# Antibody variants against a PD1-like protein from TACK group archaea

A tyrosine on a β-strand lay at the heart of the modelled site, where loops from both chains of an antibody Fv met. It belonged to the target, a predicted DNA-binding protein with a PD1-like DNA-binding motif from the TACK group. All structures and binding effects were computed rather than measured.

Target sequence: MRSFDLKRVHLLRVDQGKEVLSEILRVCDENNIKAAIIIGLGLLSRSKIAFFDIETQSYRYMNVEEPMELASLVGNVSLKEGKPFAHVHVVLGDGRRALAGHLVEGYVGGTVEITIFELEGELVRDIVSGGLVLLNV

Starting Fv: VH: QVQLVQSGAEVKKPGASVKVSCKASTWTLAGFRINWMRQAPGQGLEWMGWIRTNDGKITYADKFQGRVTFTLDTSISTAYMELSRLRSDDTAVYYCARLFTDPLDDPDYWGQGTLVTVSS VL: DVVMTQSPLSLPVTLGQPASISCRSSQSLLKDEFESELHWYLQKPGQSPQLLIYLVSLRASGVPDRFSGSGSGTDFTLKISRVEAEDVGVYYCMQDSYYPITFGQGTKLEIK

Predicted complex (target, then binder):
């Protein structure tokens, strides 16, 4: 377990046509953000998500070609090989169903609003015991 | 970064067997598949199958069923591919690889290749 | 088995010009709601293959944005917007939607 002090809260609006993860990483890189918690909401016009399939013991990927509410975006920003890296999970909804998983990419369909809670110091994601790429905490 | 290091080149006679090793710099117990491919000189890539490191589950490509055996030694983070009853058309570079499967971990990891030459 | 057919097999390109490689599968790689497991690799001379594009259109880490992938069903395309000297090698498409995993024949890209 590691503890961090809060440094600064940033509000980011991601406009239609932009890809959410790329924009978060661009902003983090330009502002030298090396550790953060992120939350967000909005609308995605299309996206790709991943989930772990226990039976095959591998990740499966879904291409979501329809507009979906970004009901929840939760994640963190860390350094992976010295560059900003976002680990993000989402809940997507259309009023009838919800899809959840690891966000691989998401294009904004109207607007997406992201809150970045920048932490003091650095958070590193690295290969640890067992060969997994994990947060070093 | 994961690194896959393979054993050195081998020269074999027809009818013999060859065992190629593939050592991982780190070893995961969670769903890590070691794939085996081969590439004959001047030719494309051919998939031979995979072995899963956490439980040893195996899938062989039908073409190699009965001639190829995949094994693991988890104590030294090493996978093995053994091909029996070698023929001259088994001459190829043999690769082990972890193919893309994890959104947190990219890219693929390929071994450097092991040349196996089968000649009289 | 799913046969992956690449075109062209030889691709001489002038430095700085675009290049395009086609990959056609013998059956659709669409599986219900799941993305096509169609990937592109570059094998540079004397090296192991390296992943360029995964899941049709996603660039692997460290791959320049001049590389892009597109397609669906049976028809897939890799594009290089401006060919550089470091792009020389053999390009393979690979499918992992169905077993056995299969590769295209390869497309040799050369600077002319």
């Amino acid at each position: 377990m590691r503890s961090f002090d809060l440094k600064r809260v940033h509000l980011l609006r991601v406009d239609q046509g932009k890809e959410v993860l790329s924009e978060i990483l661009r902003v983090c890189d330009e502002n030298n953000i090396k550790a953060a918690i992120i939350i967000g909401l909005g609308l995605l016009s299309r996206s790709k998500i991943a989930f772990f399939d226990i039976e095959t013991q591998s990740y499966r990927y879904m291409n979501v070609e329809e507009p979906m509410e970004l009901a929840s975006l939760v994640g963190n920003v860390s350094l992976k090989e010295g560059k900003p890296f976002a680990h993000v999970h989402v809940v997507l909804g259309d009023g009838r169903r919800a899809l959840a998983g690891h966000l691989v990419e998401g294009y904004v369909g109207g607007t997406v609003e992201i809150t970045i809670f920048e932490l003091e110091g650095e958070l590193v994601r690295d290969i640890v015991s067992g060969g997994l790429v994990l947060l070093n905490v | 970064q994961v690194q896959l290091v393979q054993s050195g080149a081998e020269v074999k006679k027809p009818g013999a067997s060859v065992k190629v090793s593939c050592k991982a710099s780190t070893w995961t117990l969670a769903g890590f598949r070691i794939n085996w491919m081969r590439q004959a000189p001047g030719q494309g890539l051919e998939w031979m199958g995979w072995i899963r490191t956490n439980d040893g589950k195996i899938t062989y490509a039908d073409k190699f069923q009965g001639r190829v055996t995949f094994t693991l030694d988890t104590s030294i983070s090493t996978a093995y591919m053994e091909l029996s009853r070698l023929r001259s058309d088994d001459t190829a570079v043999y690769y082990c690889a972890r193919l893309f499967t994890d959104p947190l971990d990219d890219p693929d990891y390929w071994g450097q290749g092991t040349l196996v030459t089968v000649s009289s | 088995d799913v046969v992956m057919t690449q075109s062209p097999l030889s691709l001489p390109v002038t430095l700085g010009q675009p290049a395009s490689i086609s990959c056609r599968s013998s059956q659709s790689l669409l599986k219900d709601e799941f993305e096509s497991e169609l990937h592109w690799y570059l094998q540079k001379p004397g090296q192991s293959p390296q992943l360029l594009i995964y899941l049709v259109s996603l660039r692997a880490s460290g791959v320049p944005d001049r590389f892009s992938g597109s397609g669906s069903g049976t028809d897939f395309t890799l594009k290089i917007s401006r060919v550089e000297a470091e792009d020389v090698g053999v390009y393979y498409c690979m499918q992992d939607s169905y077993y056995p995993i299969t590769f295209g024949q390869g497309t040799k890209l050369e600077i002319k």

Numbering is sequential along each chain. Binder residues are marked HC (heavy chain) or LC (light chain), and unmarked residues are the target's.

Initially, that tyrosine, Tyr61, was surrounded by HC Phe100, HC Pro103, LC Glu35 and LC Leu55. HC Leu104 rested against Phe85, His87 and His102, while CDR-H1 and CDR-H2 reached Thr56.

## CDR-H3 and the CDR-L1 contact around Arg60

The first candidate, HC F100V with LC F34M, performed about as well as the start in silico and was not kept. The valine gave up packing against Tyr61, while the methionine, also nonpolar, preserved contact with Phe51, Arg60 and Met62. Neither phenylalanine ring appeared essential.

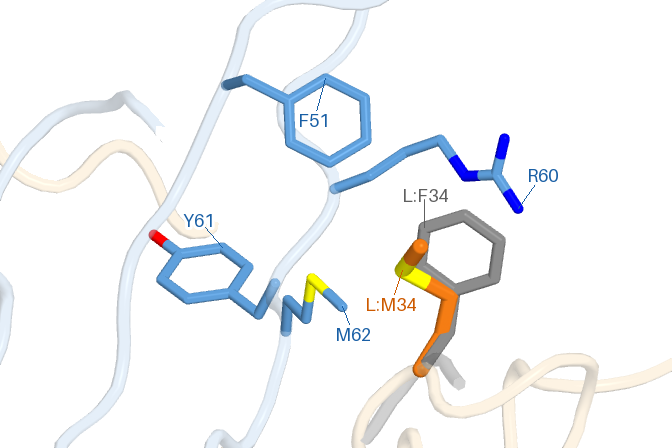
LC F34M is shown with the old side chain gray, the new one orange, and target Phe51, Arg60, Tyr61 and Met62 blue. Dashes in these pictures mark polar contacts in a single prediction; the text goes by what most predictions agree on, which may be fewer bonds.

HC P107R, in CDR-H3, outperformed the start by a wide margin in silico and became the running best. The proline had made no lasting contact, whereas the arginine formed a salt bridge with Glu81, despite the nearby positive charge of Lys80. Hydrogen bonds also appeared from HC Arg98 to the Gly131 backbone and from the HC Thr101 backbone to Tyr61. The benefit may therefore have combined charge pairing with a resettling of the loop.

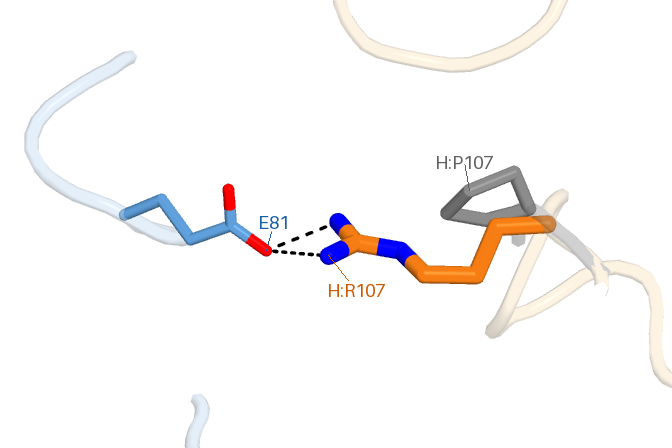
HC P107R is shown with target Glu81.

Pairing HC F100Y with LC F34I gave a candidate that underperformed the running best in silico. The tyrosine added a hydrogen bond to Tyr61, but the branched isoleucine touched Arg60 and Tyr61 while leaving Phe51 and Met62. Lost packing may have outweighed the new bond, although the mutations were not separated.

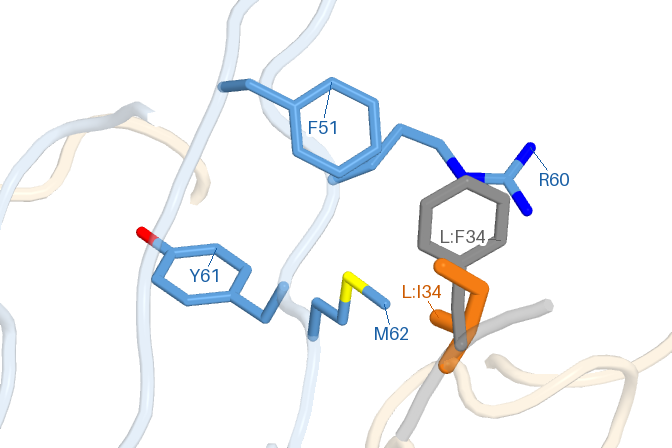
LC F34I is shown with target Phe51, Arg60, Tyr61 and Met62.

HC R33H with LC F34D roughly matched the running best in silico and was not retained. In CDR-H1, the shorter histidine lost the arginine's hydrogen bond to the Thr56 backbone. The aspartate exchanged aromatic packing for a salt bridge with Arg60, so gains and losses may have cancelled.

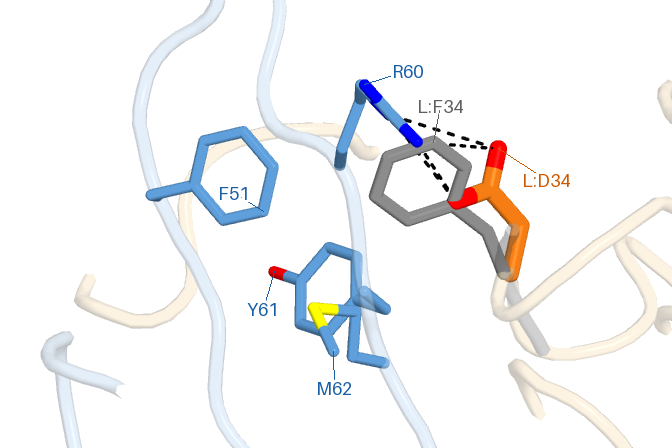
LC F34D is shown with target Phe51, Arg60, Tyr61 and Met62.

## The Gly130 loop and the light-chain flank

The candidate carrying HC F32Y and LC L55T underperformed in silico. HC Phe32 had lain against Gly131 and Leu132, whereas the tyrosine hydrogen-bonded to the Gly130 and Gly131 backbones and left Leu132. In CDR-L2, the threonine stayed against Tyr61 and added hydrogen bonds to Lys48. Polar groups must shed water to pair, which may explain why extra bonds brought no net benefit.

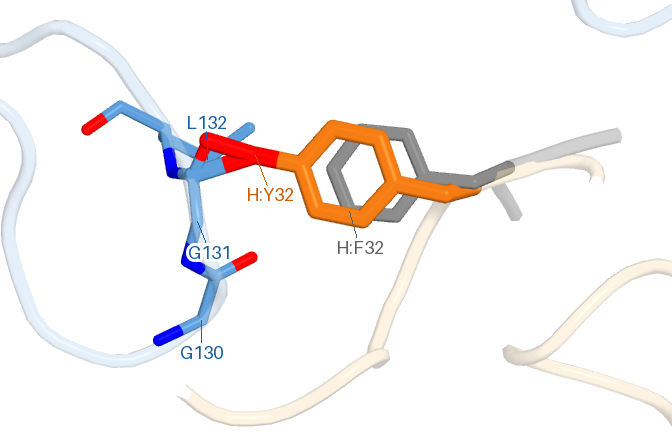
HC F32Y is shown with target Gly130, Gly131 and Leu132.

HC D105Q with LC F34W also underperformed in silico. The glutamine lost the aspartate's contact with Val133 and only grazed Gly131, and neighbouring HC Leu104 lost its backbone hydrogen bond to Lys80. The tryptophan kept the phenylalanine's partners and added Tyr61, but that broader contact apparently did not compensate.

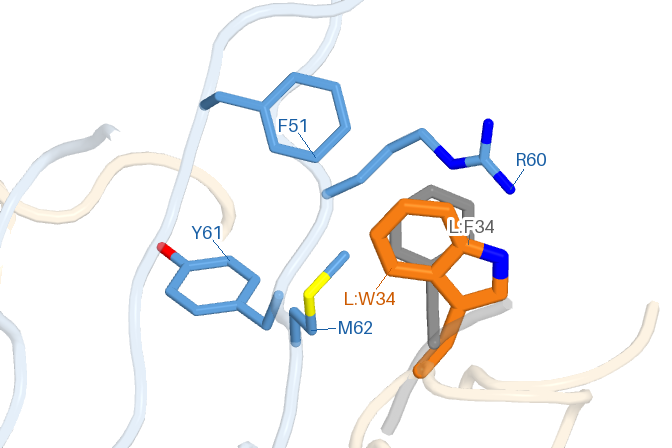
LC F34W is shown with target Phe51, Arg60, Tyr61 and Met62.

## The Tyr59–Tyr61 strand

Two adjacent CDR-H3 mutations, HC F100N and HC T101I, together underperformed in silico. The asparagine abandoned Tyr61 and scarcely reached Ser58, while the isoleucine retained the threonine's backbone hydrogen bond to Tyr61. Lost ring packing was an incomplete explanation, since the candidate with HC Val100 had tolerated it.

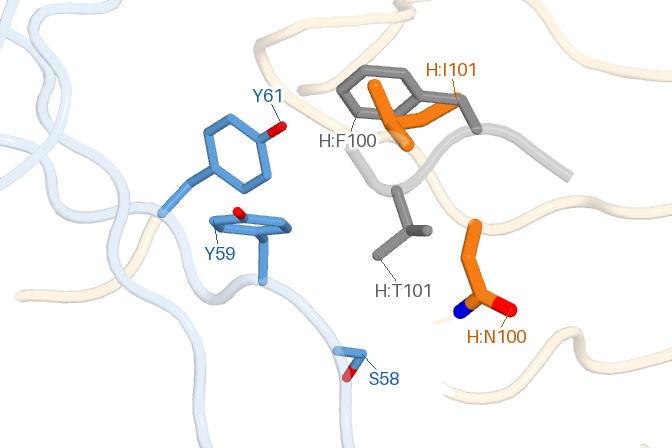
HC T101I and HC F100N are shown with target Ser58, Tyr59 and Tyr61.

With HC T28S and HC P103V, the Fv underperformed the running best in silico. The serine replaced packing against Gly130 with a hydrogen bond to its backbone, and the valine kept the proline's contacts with Tyr59, Tyr61 and His102. However, HC Thr101, HC Asp102 and HC Leu104 each lost an interaction, suggesting that the rigid proline had helped position its neighbours.

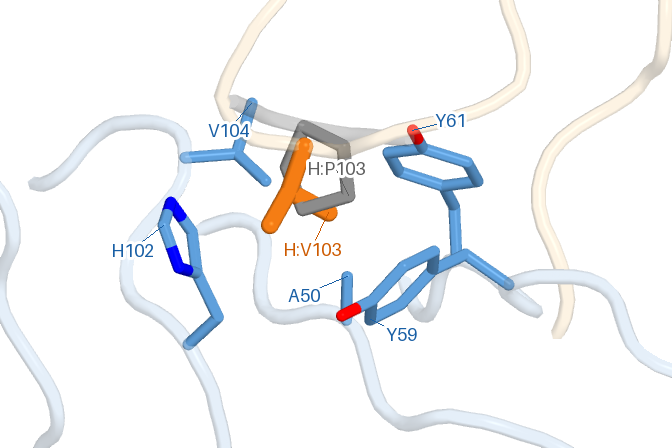
HC P103V is shown with target Ala50, Tyr59, Tyr61, His102 and Val104.

HC P103T combined with LC F34D underperformed severely in silico. The complex could not be modelled reliably, so no new contacts could be read. LC Asp34 had been tolerated earlier, which cast suspicion on replacing the proline with a polar residue among aromatic rings, though that mutation was never tested alone.

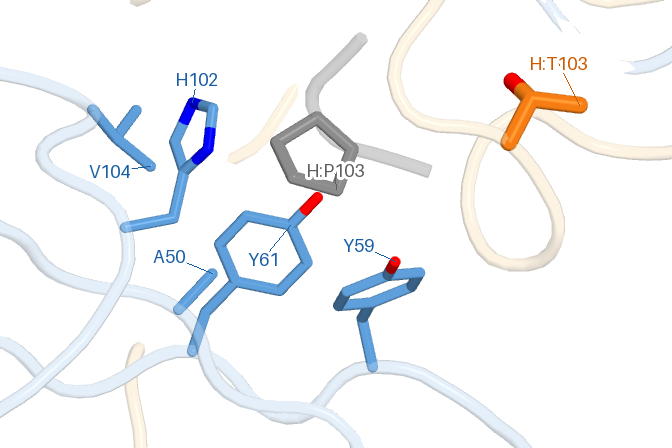
HC P103T is laid onto the earlier design's pose, with target Ala50, Tyr59, Tyr61, His102 and Val104.

LC E35L, in CDR-L1, was about level with the running best in silico and was not adopted. Like the glutamate, the leucine lay against Tyr61 and Asn63 and bonded to Tyr61 backbone to backbone. It also touched Lys48. The negative charge seemed dispensable in this setting.

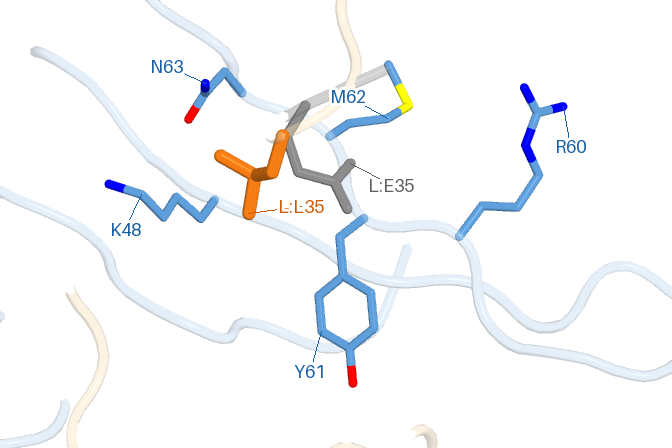
LC E35L is shown with target Lys48, Arg60, Tyr61, Met62 and Asn63.

HC T101D with LC F34E outperformed the running best in silico, and both mutations were carried forward. The aspartate kept the backbone bond to Tyr61, settled against Ser58 and Tyr59, and hydrogen-bonded to the Tyr59 backbone. The glutamate gave up Phe51, retained Met62 and formed a salt bridge with Arg60. Carboxylates plausibly suited this strand's accessible backbone and positive charge, but the gain belonged to the pair.

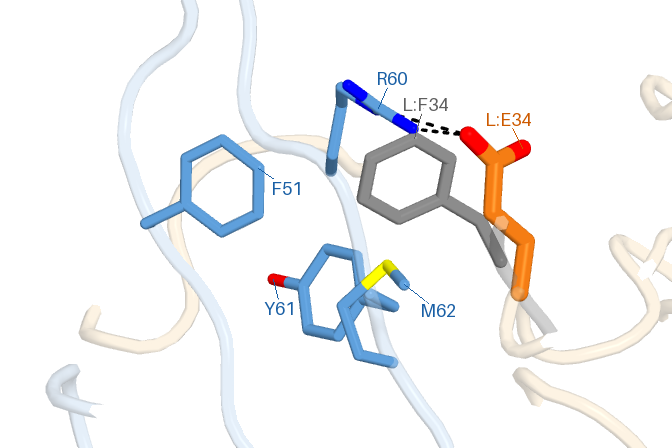
LC F34E is shown with target Phe51, Arg60, Tyr61 and Met62.

## The rim of the site and the loops around Tyr61

The candidate with HC Y109I and LC L58V greatly underperformed the new running best in silico. The isoleucine lost the tyrosine's contact with Ile127, and HC Asp101 came away from Ser58 and Tyr59. In CDR-L2, the valine engaged Lys48, Val104 and Glu105 more closely than the leucine had, apparently without offsetting the losses in CDR-H3.

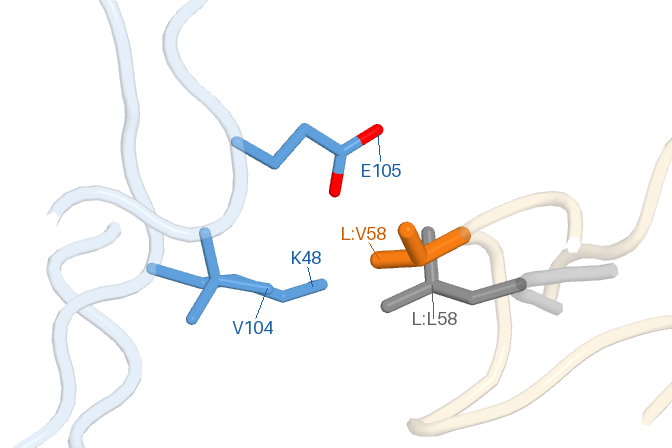
LC L58V is shown with target Lys48, Val104 and Glu105.

HC R52N with LC E35H underperformed by a large margin in silico. The CDR-H2 arginine had bonded to the Thr56 backbone and leaned on Gln57, both of which the shorter asparagine merely brushed. The histidine still bonded to Tyr61 but lost the backbone-to-backbone pairing and the contacts with Lys48 and Asn63. LC Glu33 also lost its links to Asn63 and Arg97, so either chain could have accounted for the decline.

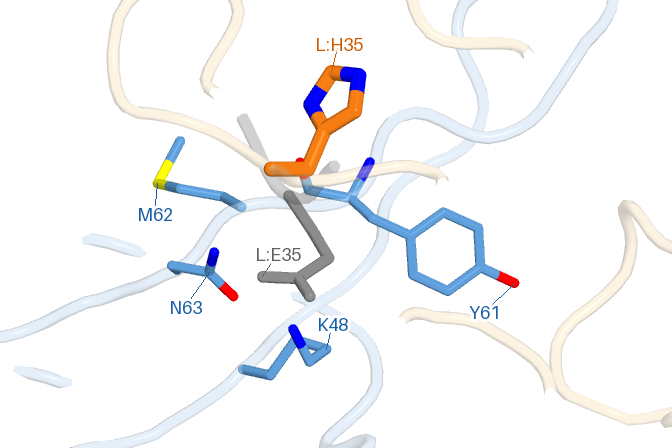
LC E35H is shown with target Lys48, Tyr61, Met62 and Asn63.

Introducing HC R98L and HC D101M produced a candidate that underperformed heavily in silico. The leucine could not replace the arginine's hydrogen bond to the Gly131 backbone, and the methionine only skimmed Tyr59 and Tyr61, where the aspartate had bonded. Nonpolar side chains were probably poor partners for these backbone groups.

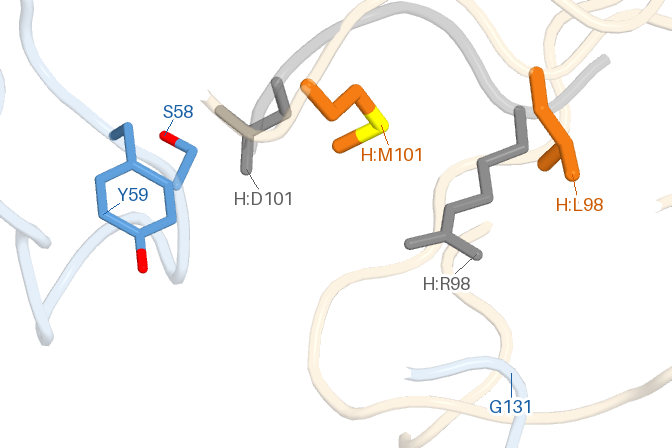
HC D101M and HC R98L are shown with target Ser58, Tyr59 and Gly131.

LC L55V with LC S61L underperformed in silico. The valine maintained packing against Tyr61 and gained a backbone hydrogen bond to Lys48, while LC Leu61, like the serine before it, hardly met Glu81. The contacts did not explain this result.

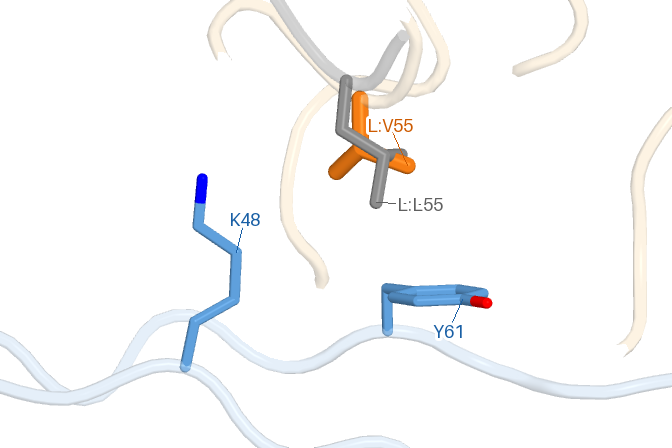
LC L55V is shown with target Lys48 and Tyr61.

Two CDR-L1 mutations, LC E34D and LC E37Y, together outperformed the running best in silico and were kept. The shorter aspartate preserved the Arg60 salt bridge and Met62 contact, and its backbone now bonded to Asn63. LC Glu37 had only grazed Tyr61, whereas the tyrosine lay against it and hydrogen-bonded to its backbone. LC Asp32 also gained a salt bridge with Arg60, although LC Glu33 released Asn63 and Arg97. The pair seemed to improve the loop's fit along the strand.

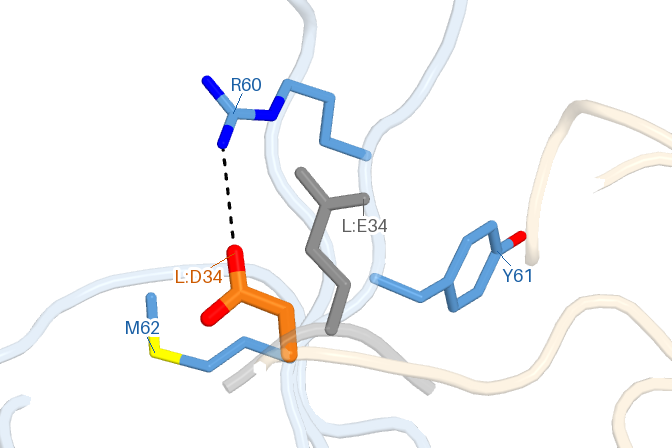
LC E34D is shown with target Arg60, Tyr61 and Met62.

## The whole interface

This last candidate was the best overall and far outperformed the start in silico, with a confidently predicted interface. It differed from the start by HC T101D, HC P107R, LC F34D and LC E37Y.

Final Fv: VH: QVQLVQSGAEVKKPGASVKVSCKASTWTLAGFRINWMRQAPGQGLEWMGWIRTNDGKITYADKFQGRVTFTLDTSISTAYMELSRLRSDDTAVYYCARLFDDPLDDRDYWGQGTLVTVSS VL: DVVMTQSPLSLPVTLGQPASISCRSSQSLLKDEDESYLHWYLQKPGQSPQLLIYLVSLRASGVPDRFSGSGSGTDFTLKISRVEAEDVGVYYCMQDSYYPITFGQGTKLEIK

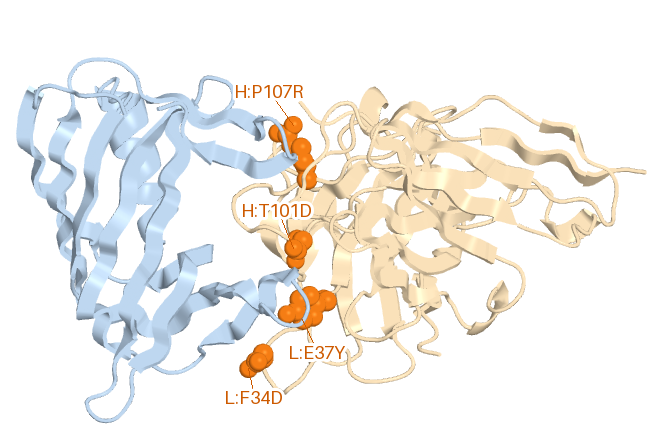
The final complex is shown with the target pale blue, the binder pale orange, and side chains that differ from the start as orange spheres.

The predictions favored a binder that enclosed Tyr61 in nonpolar and aromatic side chains while hydrogen-bonding to its strand. HC Phe100, HC Pro103, LC Tyr37 and LC Leu55 supplied that packing, and HC Leu104 covered the patch at Phe85, His87 and His102. Around this core, the preferred designs placed a small acid at HC 101 beside Tyr59, acids at LC 32 and LC 34 facing Arg60, and arginine at HC 107 facing Glu81. Only that arginine's predicted benefit was isolated by a single mutation. Long hydrogen-bond donors at HC 52 and HC 98 reached the Thr56 and Gly131 backbones, and aromatic HC Tyr109 covered Ile127.

On the evidence of paired mutations, the predictions disfavored replacing HC Pro103 or HC Tyr109, shortening HC Arg52 or HC Arg98, and making HC 101 nonpolar. They favored adding complementary charges and backbone hydrogen bonds while keeping the central CDR-H3 contacts intact.